The binder covers a largely helical patch on a response regulator transcription factor from Burkholderia. Most of this surface is nonpolar, with a few charged side chains in the helices and neighbouring loops. The binder itself is a helical minibinder of 91 residues.

The target's sequence is: MRKFKINVAFVNDRPLTCAGMQYIAHDNNVIELVGSYKTTDELVRELSGIQCDVAVIDYSVRGHTSHDGLTLMGYLRRAYPQLRVVILLAHENPLLIRSILRGGVTSIISKFDDLGHIVSAIHVCHSGGSYLSPVIKRVIDTGDESRETTVYQLTGRETEVLRLFFSGMTISQIAAKLHKGKQTISAQKMNAMKKLGLKNDIELIRYLQHMDLMD

The starting design is: MSEEDREEVSERLKKLQKALVKASEKGSVDSDDVRFVIVVIASLLIKNKFENAKSLLKELRKEVGDEELKEKIEELSKIVEKLIKKQRKKS

Here is the predicted structure of the unmutated complex.
Amino acid sequence: MRKFKINVAFVNDRPLTCAGMQYIAHDNNVIELVGSYKTTDELVRELSGIQCDVAVIDYSVRGHTSHDGLTLMGYLRRAYPQLRVVILLAHENPLLIRSILRGGVTSIISKFDDLGHIVSAIHVCHSGGSYLSPVIKRVIDTGDESRETTVYQLTGRETEVLRLFFSGMTISQIAAKLHKGKQTISAQKMNAMKKLGLKNDIELIRYLQHMDLMD
Amino acid sequence: MSEEDREEVSERLKKLQKALVKASEKGSVDSDDVRFVIVVIASLLIKNKFENAKSLLKELRKEVGDEELKEKIEELSKIVEKLIKKQRKKS
């Protein structure tokens, strides 16, 4: 009955997401959670010492740019060719999703699709297949394919600045928190907005709110 | 869980999600983290895993500072406690 297990490592630094994933794994006879790490660097350091079939990586927790994510995927393919990767996304950016797919990731799940899709993705990915959850499929099918360049991908610094801005922090507060000048933070925010095709703060707020936080 | 209970849980989850949207607009919460755990709690409730849902609601309550969101978490927690008591009486 419980002979078959898929060894899964989870990468996430958000406390409620981590707590929720433990219940998903505990409630499933097929999943064995063999590691829970706060960063992808931590995962890479631990991979040689664990038996891991599938890594489920929360994209937002990495603070990754697509650039860093592509480098990680290249490294994992070379060093751990049997390891399968599932990306967990909290938002509906079609350019980001296509960039992840071009980087060699074949399985992407919206964090807000039915939880059965996380389990199905782990199983399908372990078997060598690919899996896109319904929200991800919808975004790809309806997205603007005319903007499929990697130049729209955010750096880790830009992503961090936007996350702090959306949490309600002012430029001055973000600058103080990150030990940077106000002009540096403003430039990072401006560059992120240019990459997303957003012209002002109102558009930025709408974009961030549209990422399935509004029901 | 009865159909009446299912409807009440659904209504409380909707109110909780609305409160989350408001808290997110104010920037008072990590909305991605909270939204994910709400999805897990909903899944546990559908599966009649009420003790596990209670445990996650406790974790959620600890992580949230927004007063309106706290209130909706507490309302759902009370319903879950009622469901736990119903489940124990049937056993």

The binder's second helix lays Phe36, Val39 and Val40 on the target, and its Asp33 hydrogen bonds to target Thr17 and the backbone of target Leu16. The third helix runs past target Pro15, Leu16, Ala19 and Tyr23. Every structure here is predicted, and every verdict on binding comes from scoring those modelled interfaces rather than from measurement.

What happens when two aromatic rings enter the binder together, as G27Y and S43F? The calculation strongly disfavors this mutant. Binder position 27 has no lasting contact as either glycine or tyrosine. Phe43 keeps the serine's contact with target Leu115 and also reaches target Asp27, plausibly a poor neighbour for a nonpolar ring. Elsewhere, binder Leu44 gains target Tyr23 while binder Phe36 loses target Gly20. Neither mutation can be blamed alone.

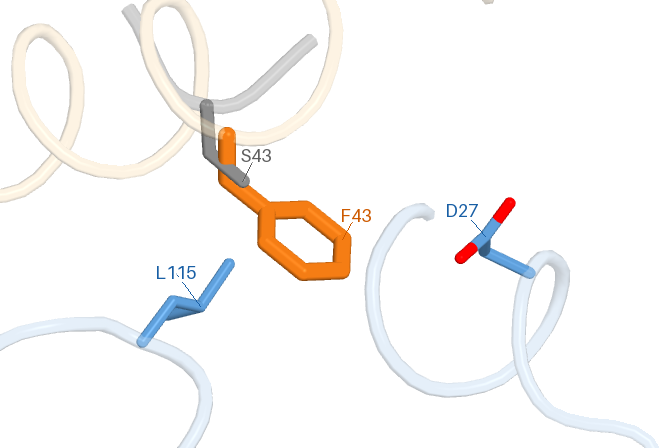
S43F is shown with the old side chain in gray, the new one in orange, and target Asp27 and Leu115 in blue. Each close-up shows one of several predicted models, with close polar atoms joined by dashes; some don't hold up in repeat predictions, and the text doesn't count them.

How does the starting design respond to S24M with E63F? The pair is expected to hurt. Binder position 24 stays out of the interface, and Phe63 lies against target Pro15 and Leu16 just as the glutamate does. These contacts leave the loss unexplained, and the starting design remains the current lead.

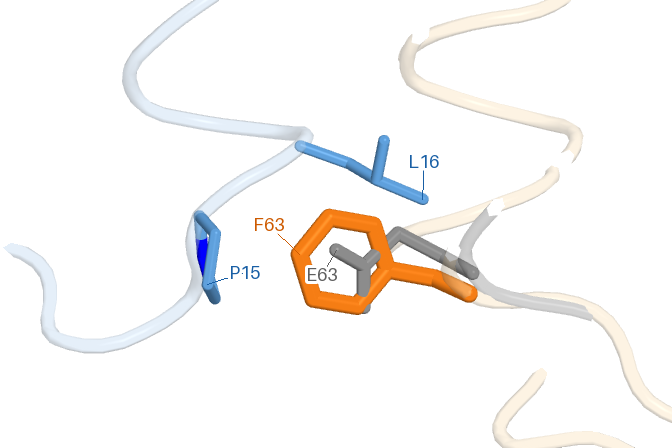
E63F appears beside target Pro15 and Leu16.

And if the only mutation is E63Q? This mutant is expected to be a stronger binder, and it becomes the current lead. Gln63, in the binder's third helix, still touches target Pro15 and Leu16. Glutamine keeps the shape of glutamate without its charge, so it may cost less to draw out of water and set against these nonpolar residues.

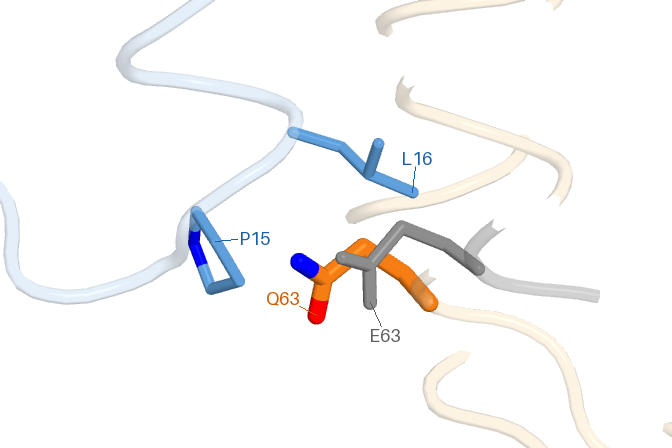
E63Q is drawn with target Pro15 and Leu16.

What comes of combining D30E with K47M? A much weaker binder is expected. In the current lead, binder Asp30 forms a salt bridge with target Arg14, and binder Lys47 forms one with target Asp27. The mutant cannot be placed reliably on the target, so its contacts are unknown. Methionine cannot make an ion pair, and the longer glutamate might misalign its own, but the two effects cannot be separated.

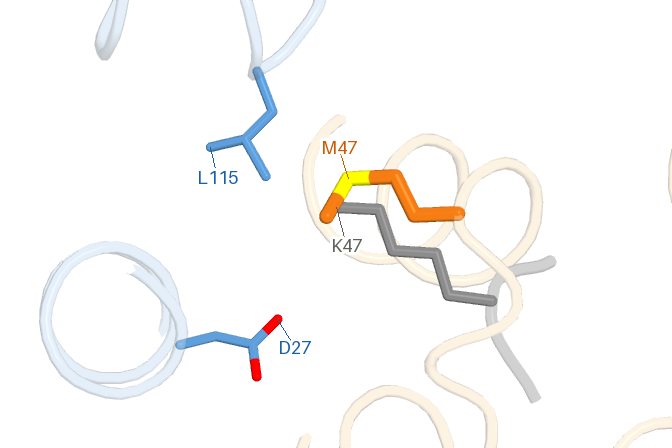
K47M is shown near target Asp27 and Leu115.

Where do F36I and L56V take the design? Together they are expected to hurt badly. Binder Phe36 normally sits among target Thr17, Gly20, Met21, Lys111, Leu115 and Ile118, while binder Leu56 covers target Ala19, Gly20 and Tyr23. No trustworthy complex emerges for the mutant. Both replacements are smaller and branch next to the backbone, so they may fail to fill the space over the target's glycine.

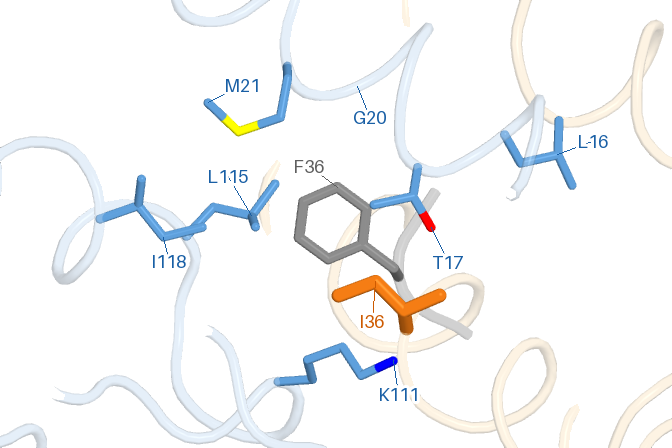
F36I is drawn among target residues including Thr17, Gly20, Met21 and Ile118.

How about Q63E alongside I79F? This mutant is heavily disfavored by the calculation. Binder position 79, in the fourth helix, makes no consistent contact before or after. Glu63 keeps target Leu16 but lets go of Pro15. Binder Asp33 also loses its hydrogen bond to the backbone of target Leu16, and binder Val34 and Leu56 slip off target Leu16 and Gly20, respectively. Restoring the charge probably contributes, given the E63Q result, though I79F may add to the damage.

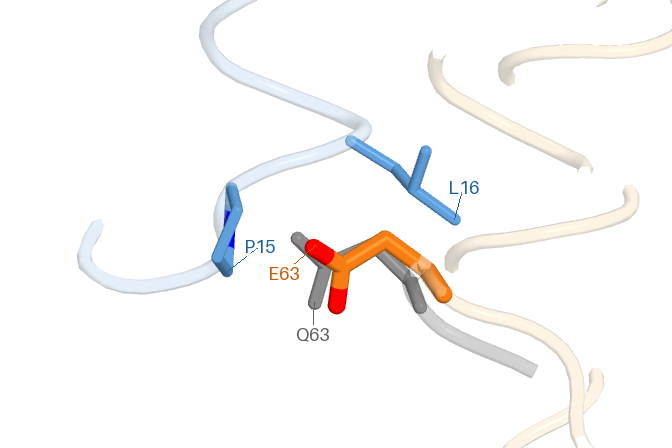
Q63E appears next to target Pro15 and Leu16.

What does F36M do by itself? It is expected to weaken binding greatly. The ring's contacts, stretching from target Thr17 to Ile118, give way to an uncertain placement of the whole binder. This time binder position 36 alone is responsible. Methionine is nonpolar too, which suggests that the site needs the breadth and rigidity of a ring as well.

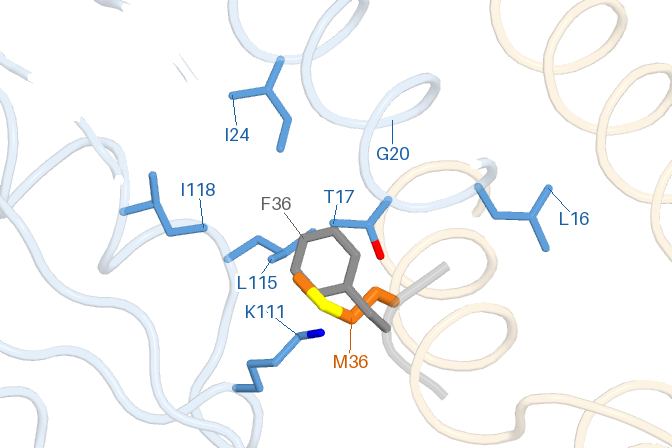
F36M is shown with target residues including Thr17, Gly20, Ile24 and Leu115.

Suppose V39L arrives with K62S: which way does the prediction move? The calculation favors the pair, and both join Gln63 in the current lead. Binder Val39 touches only target Leu115, whereas Leu39 also reaches target Phe112. Binder Val40 gains target Ile24, although binder Val34 loosens from target Leu16. Position 62 has no regular partner on the target in either form. Leucine's longer nonpolar reach is the likelier explanation, but K62S could share the credit.

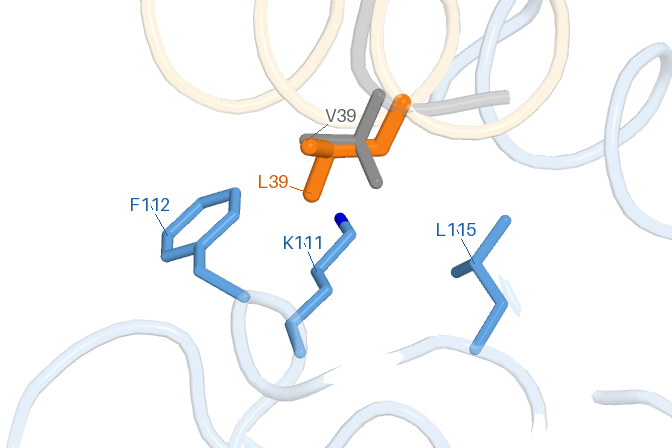
V39L is drawn beside target Lys111, Phe112 and Leu115.

What follows from R35I together with Q63M? The mutant is expected to be a far weaker binder. Beforehand, binder Arg35 rests on target Phe112 and binder Gln63 on target Pro15 and Leu16; afterwards, the model settles on no dependable arrangement. Isoleucine lacks arginine's length and positive charge, both useful beside an aromatic ring, and methionine lacks glutamine's amide. Either loss could matter.

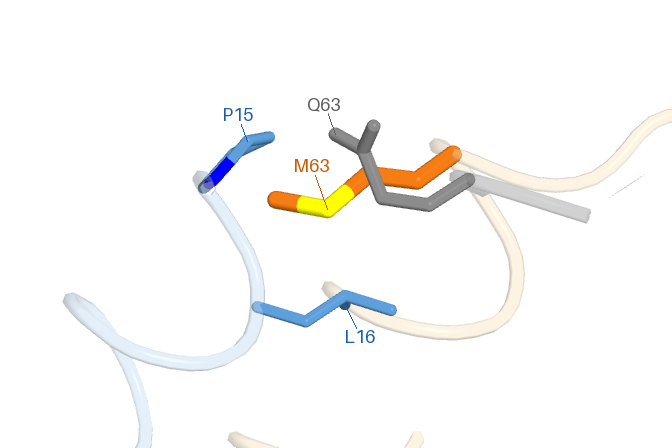
Q63M is shown alongside target Pro15 and Leu16.

How do V34D and L39V fare, both in the binder's second helix? They are strongly disfavored by the calculation. In the current lead, Val34 just grazes target Leu16, and Leu39 meets target Phe112 and Leu115. The mutant's position on the target is too uncertain to read. Since earlier designs dock with Val39, suspicion falls on the new charge near target Leu16, though V34D is not tested alone.

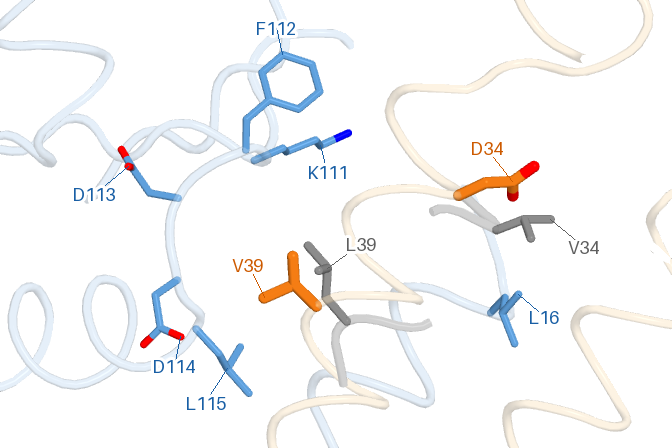
L39V and V34D appear with target residues including Leu16, Phe112 and Leu115.

What about exchanging one positive residue for another, with K49R? Predicted binding is essentially unchanged. From its binder loop, Arg49 forms a salt bridge with target Asp27 as the lysine does, so either side chain appears to serve. The current lead keeps Lys49.

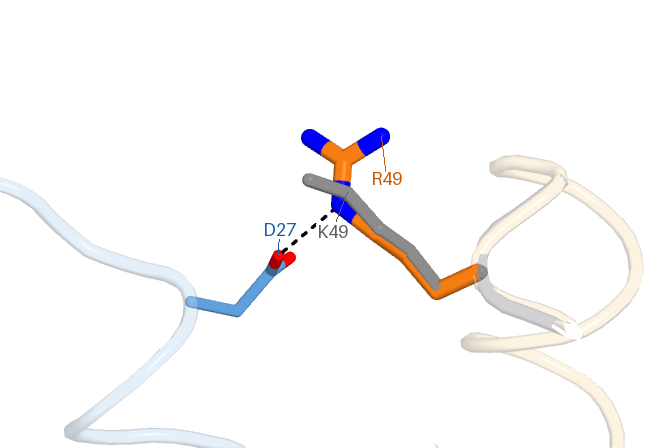
K49R is drawn with target Asp27.

What is the effect of L60N, in the binder's third helix? It is expected to hurt severely. Leu60 lies against target Leu16, and with asparagine there the prediction finds no convincing complex. A shorter, polar side chain is probably poor cover for the target's leucine. Even a residue with few partners can evidently matter a great deal.

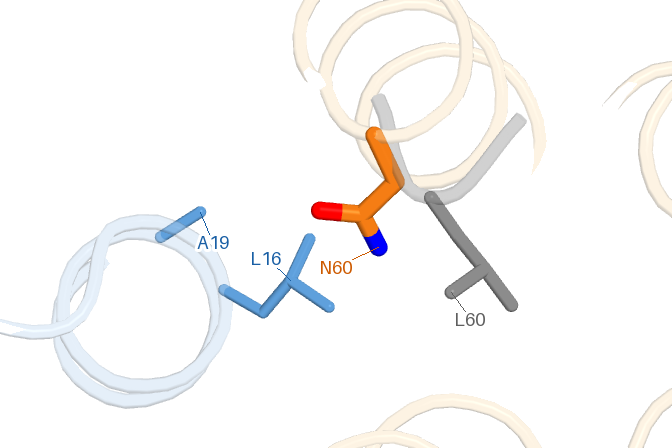
L60N is shown near target Leu16 and Ala19.

How does the calculation judge F36V with K47E? It disfavors them sharply, and gives no reliable docking. Valine is much smaller than binder Phe36, whose partners in the current lead also include target Ile24. Glutamate puts a negative charge where binder Lys47 pairs with target Asp27. Lost packing and repulsion are both reasonable explanations.

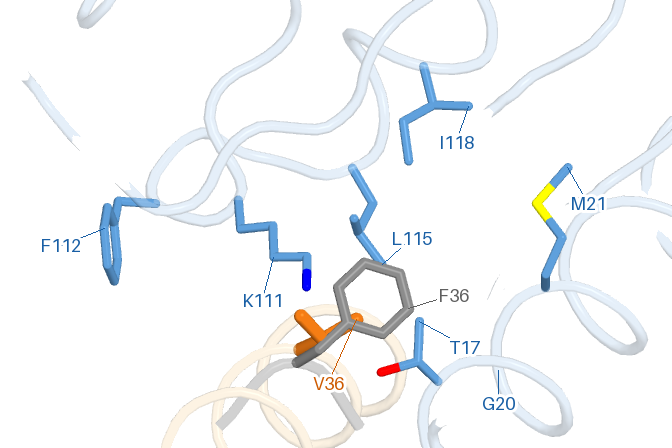
F36V appears among target residues including Thr17, Gly20, Lys111 and Ile118.

What if the neighbouring mutations R35F and F36L are made together? Binding is expected to be much weaker. Binder Arg35 on target Phe112 and binder Phe36 over target Gly20 are both replaced, and the new contacts cannot be modelled with confidence. A ring at position 35 apparently does not make up for removing the one at 36, and it may do harm of its own.

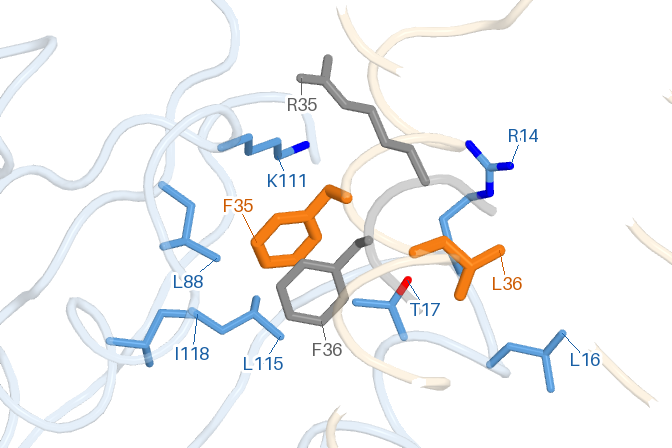
F36L and R35F are drawn with target residues including Leu16, Thr17, Lys111 and Leu115.

Where does Q63I leave the design? This mutant is expected to be a much weaker binder. Ile63 touches target Pro15 and Leu16 as glutamine does, so the contacts offer no explanation. Perhaps branching near the backbone suits this helix poorly, or the position is exposed enough to prefer a neutral, polar tip.

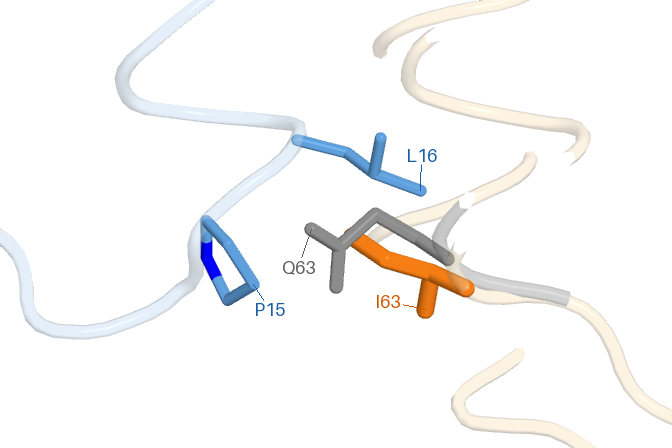
Q63I is shown beside target Pro15 and Leu16.

What do D32E and R35K change, given that each preserves its charge? The calculation rates the mutant about level with the current lead, and neither mutation is kept. Binder Asp32 touches target Ala90 and Phe112 and hydrogen bonds to target His91. Glu32 retains only Ala90 of these, and forms salt bridges with target Arg14 and Lys111 while approaching the like charge of target Asp58. Binder Lys35 stays on target Phe112. The new attractions may simply be offset by the repulsion and the lost hydrogen bond.

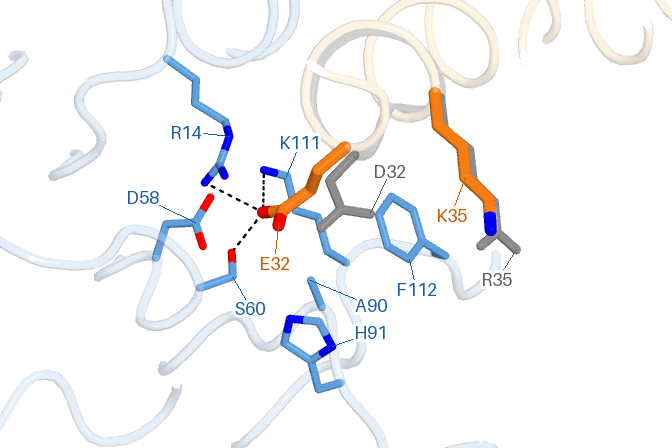
D32E and R35K appear with target residues including Arg14, Asp58, His91, Lys111 and Phe112.

What happens with V37G and E59Y? The pair is expected to help, and both enter the current lead. Binder Glu59 only brushes target Leu16 and Ala19, whereas Tyr59 packs against both and against target Pro15. Gly37 gives up most of the valine's contact with target Leu16. Binder Asp33 gains target Pro15 and binder Val34 regains target Leu16, while binder Val40 loses target Ile24 and binder Leu56 loses target Ala19 and Gly20. The tyrosine ring plausibly covers this nonpolar patch better, perhaps with room made by the glycine, but their separate contributions are unknown.

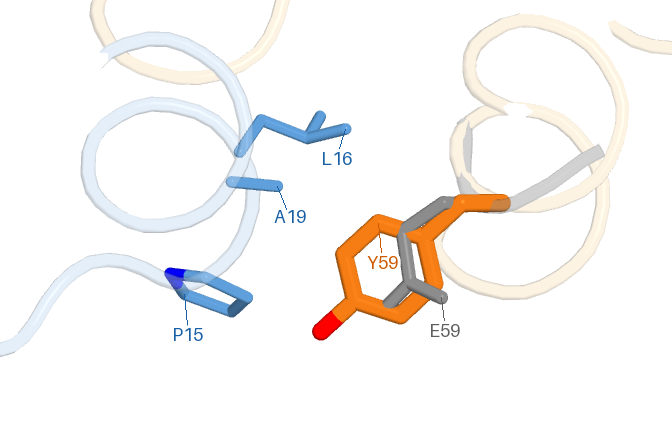
E59Y is drawn with target Pro15, Leu16 and Ala19.

That mutant is the best design overall, carrying V37G, V39L, E59Y, K62S and E63Q. It is expected to be a far stronger binder than the starting design, and its interface is modelled with confidence.

Its sequence is: MSEEDREEVSERLKKLQKALVKASEKGSVDSDDVRFGILVIASLLIKNKFENAKSLLKYLRSQVGDEELKEKIEELSKIVEKLIKKQRKKS

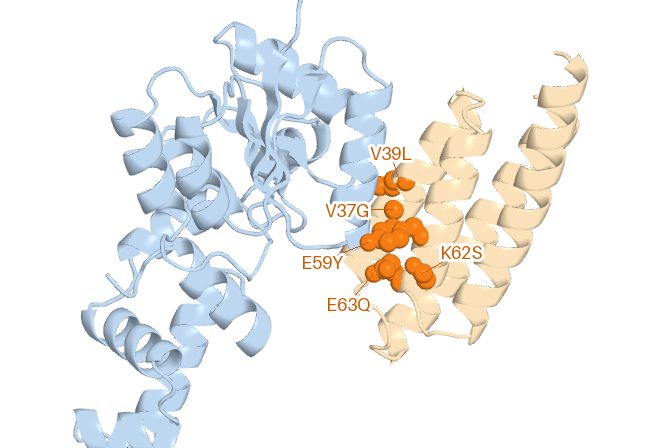
The whole final complex shows the target in pale blue and the binder in pale orange, with side chains that differ from the start as orange spheres.

So what does this target want from a binder? The predictions favor phenylalanine at binder position 36, between target Gly20, Leu115 and Ile118, and leucine at 60 against target Leu16. They favor neutral, polar glutamine at 63. Leucine at 39 against target Phe112 and tyrosine at 59 over target Pro15, Leu16 and Ala19 also belong to favored designs, though each arrives with a second mutation.

Around this packing, the best model keeps binder Asp33 hydrogen bonded to the target backbone, binder Asp30 paired with target Arg14, and positive residues at 47 and 49 facing target Asp27. Lysine or arginine appears acceptable at binder positions 35 and 49. The predictions argue against giving up the ring at 36, asparagine at 60, and isoleucine or glutamate at 63. Less certainly, because the evidence comes from paired mutations, they discourage an acid at 34, a bulky ring at 43 and loss of the positive charge at 47.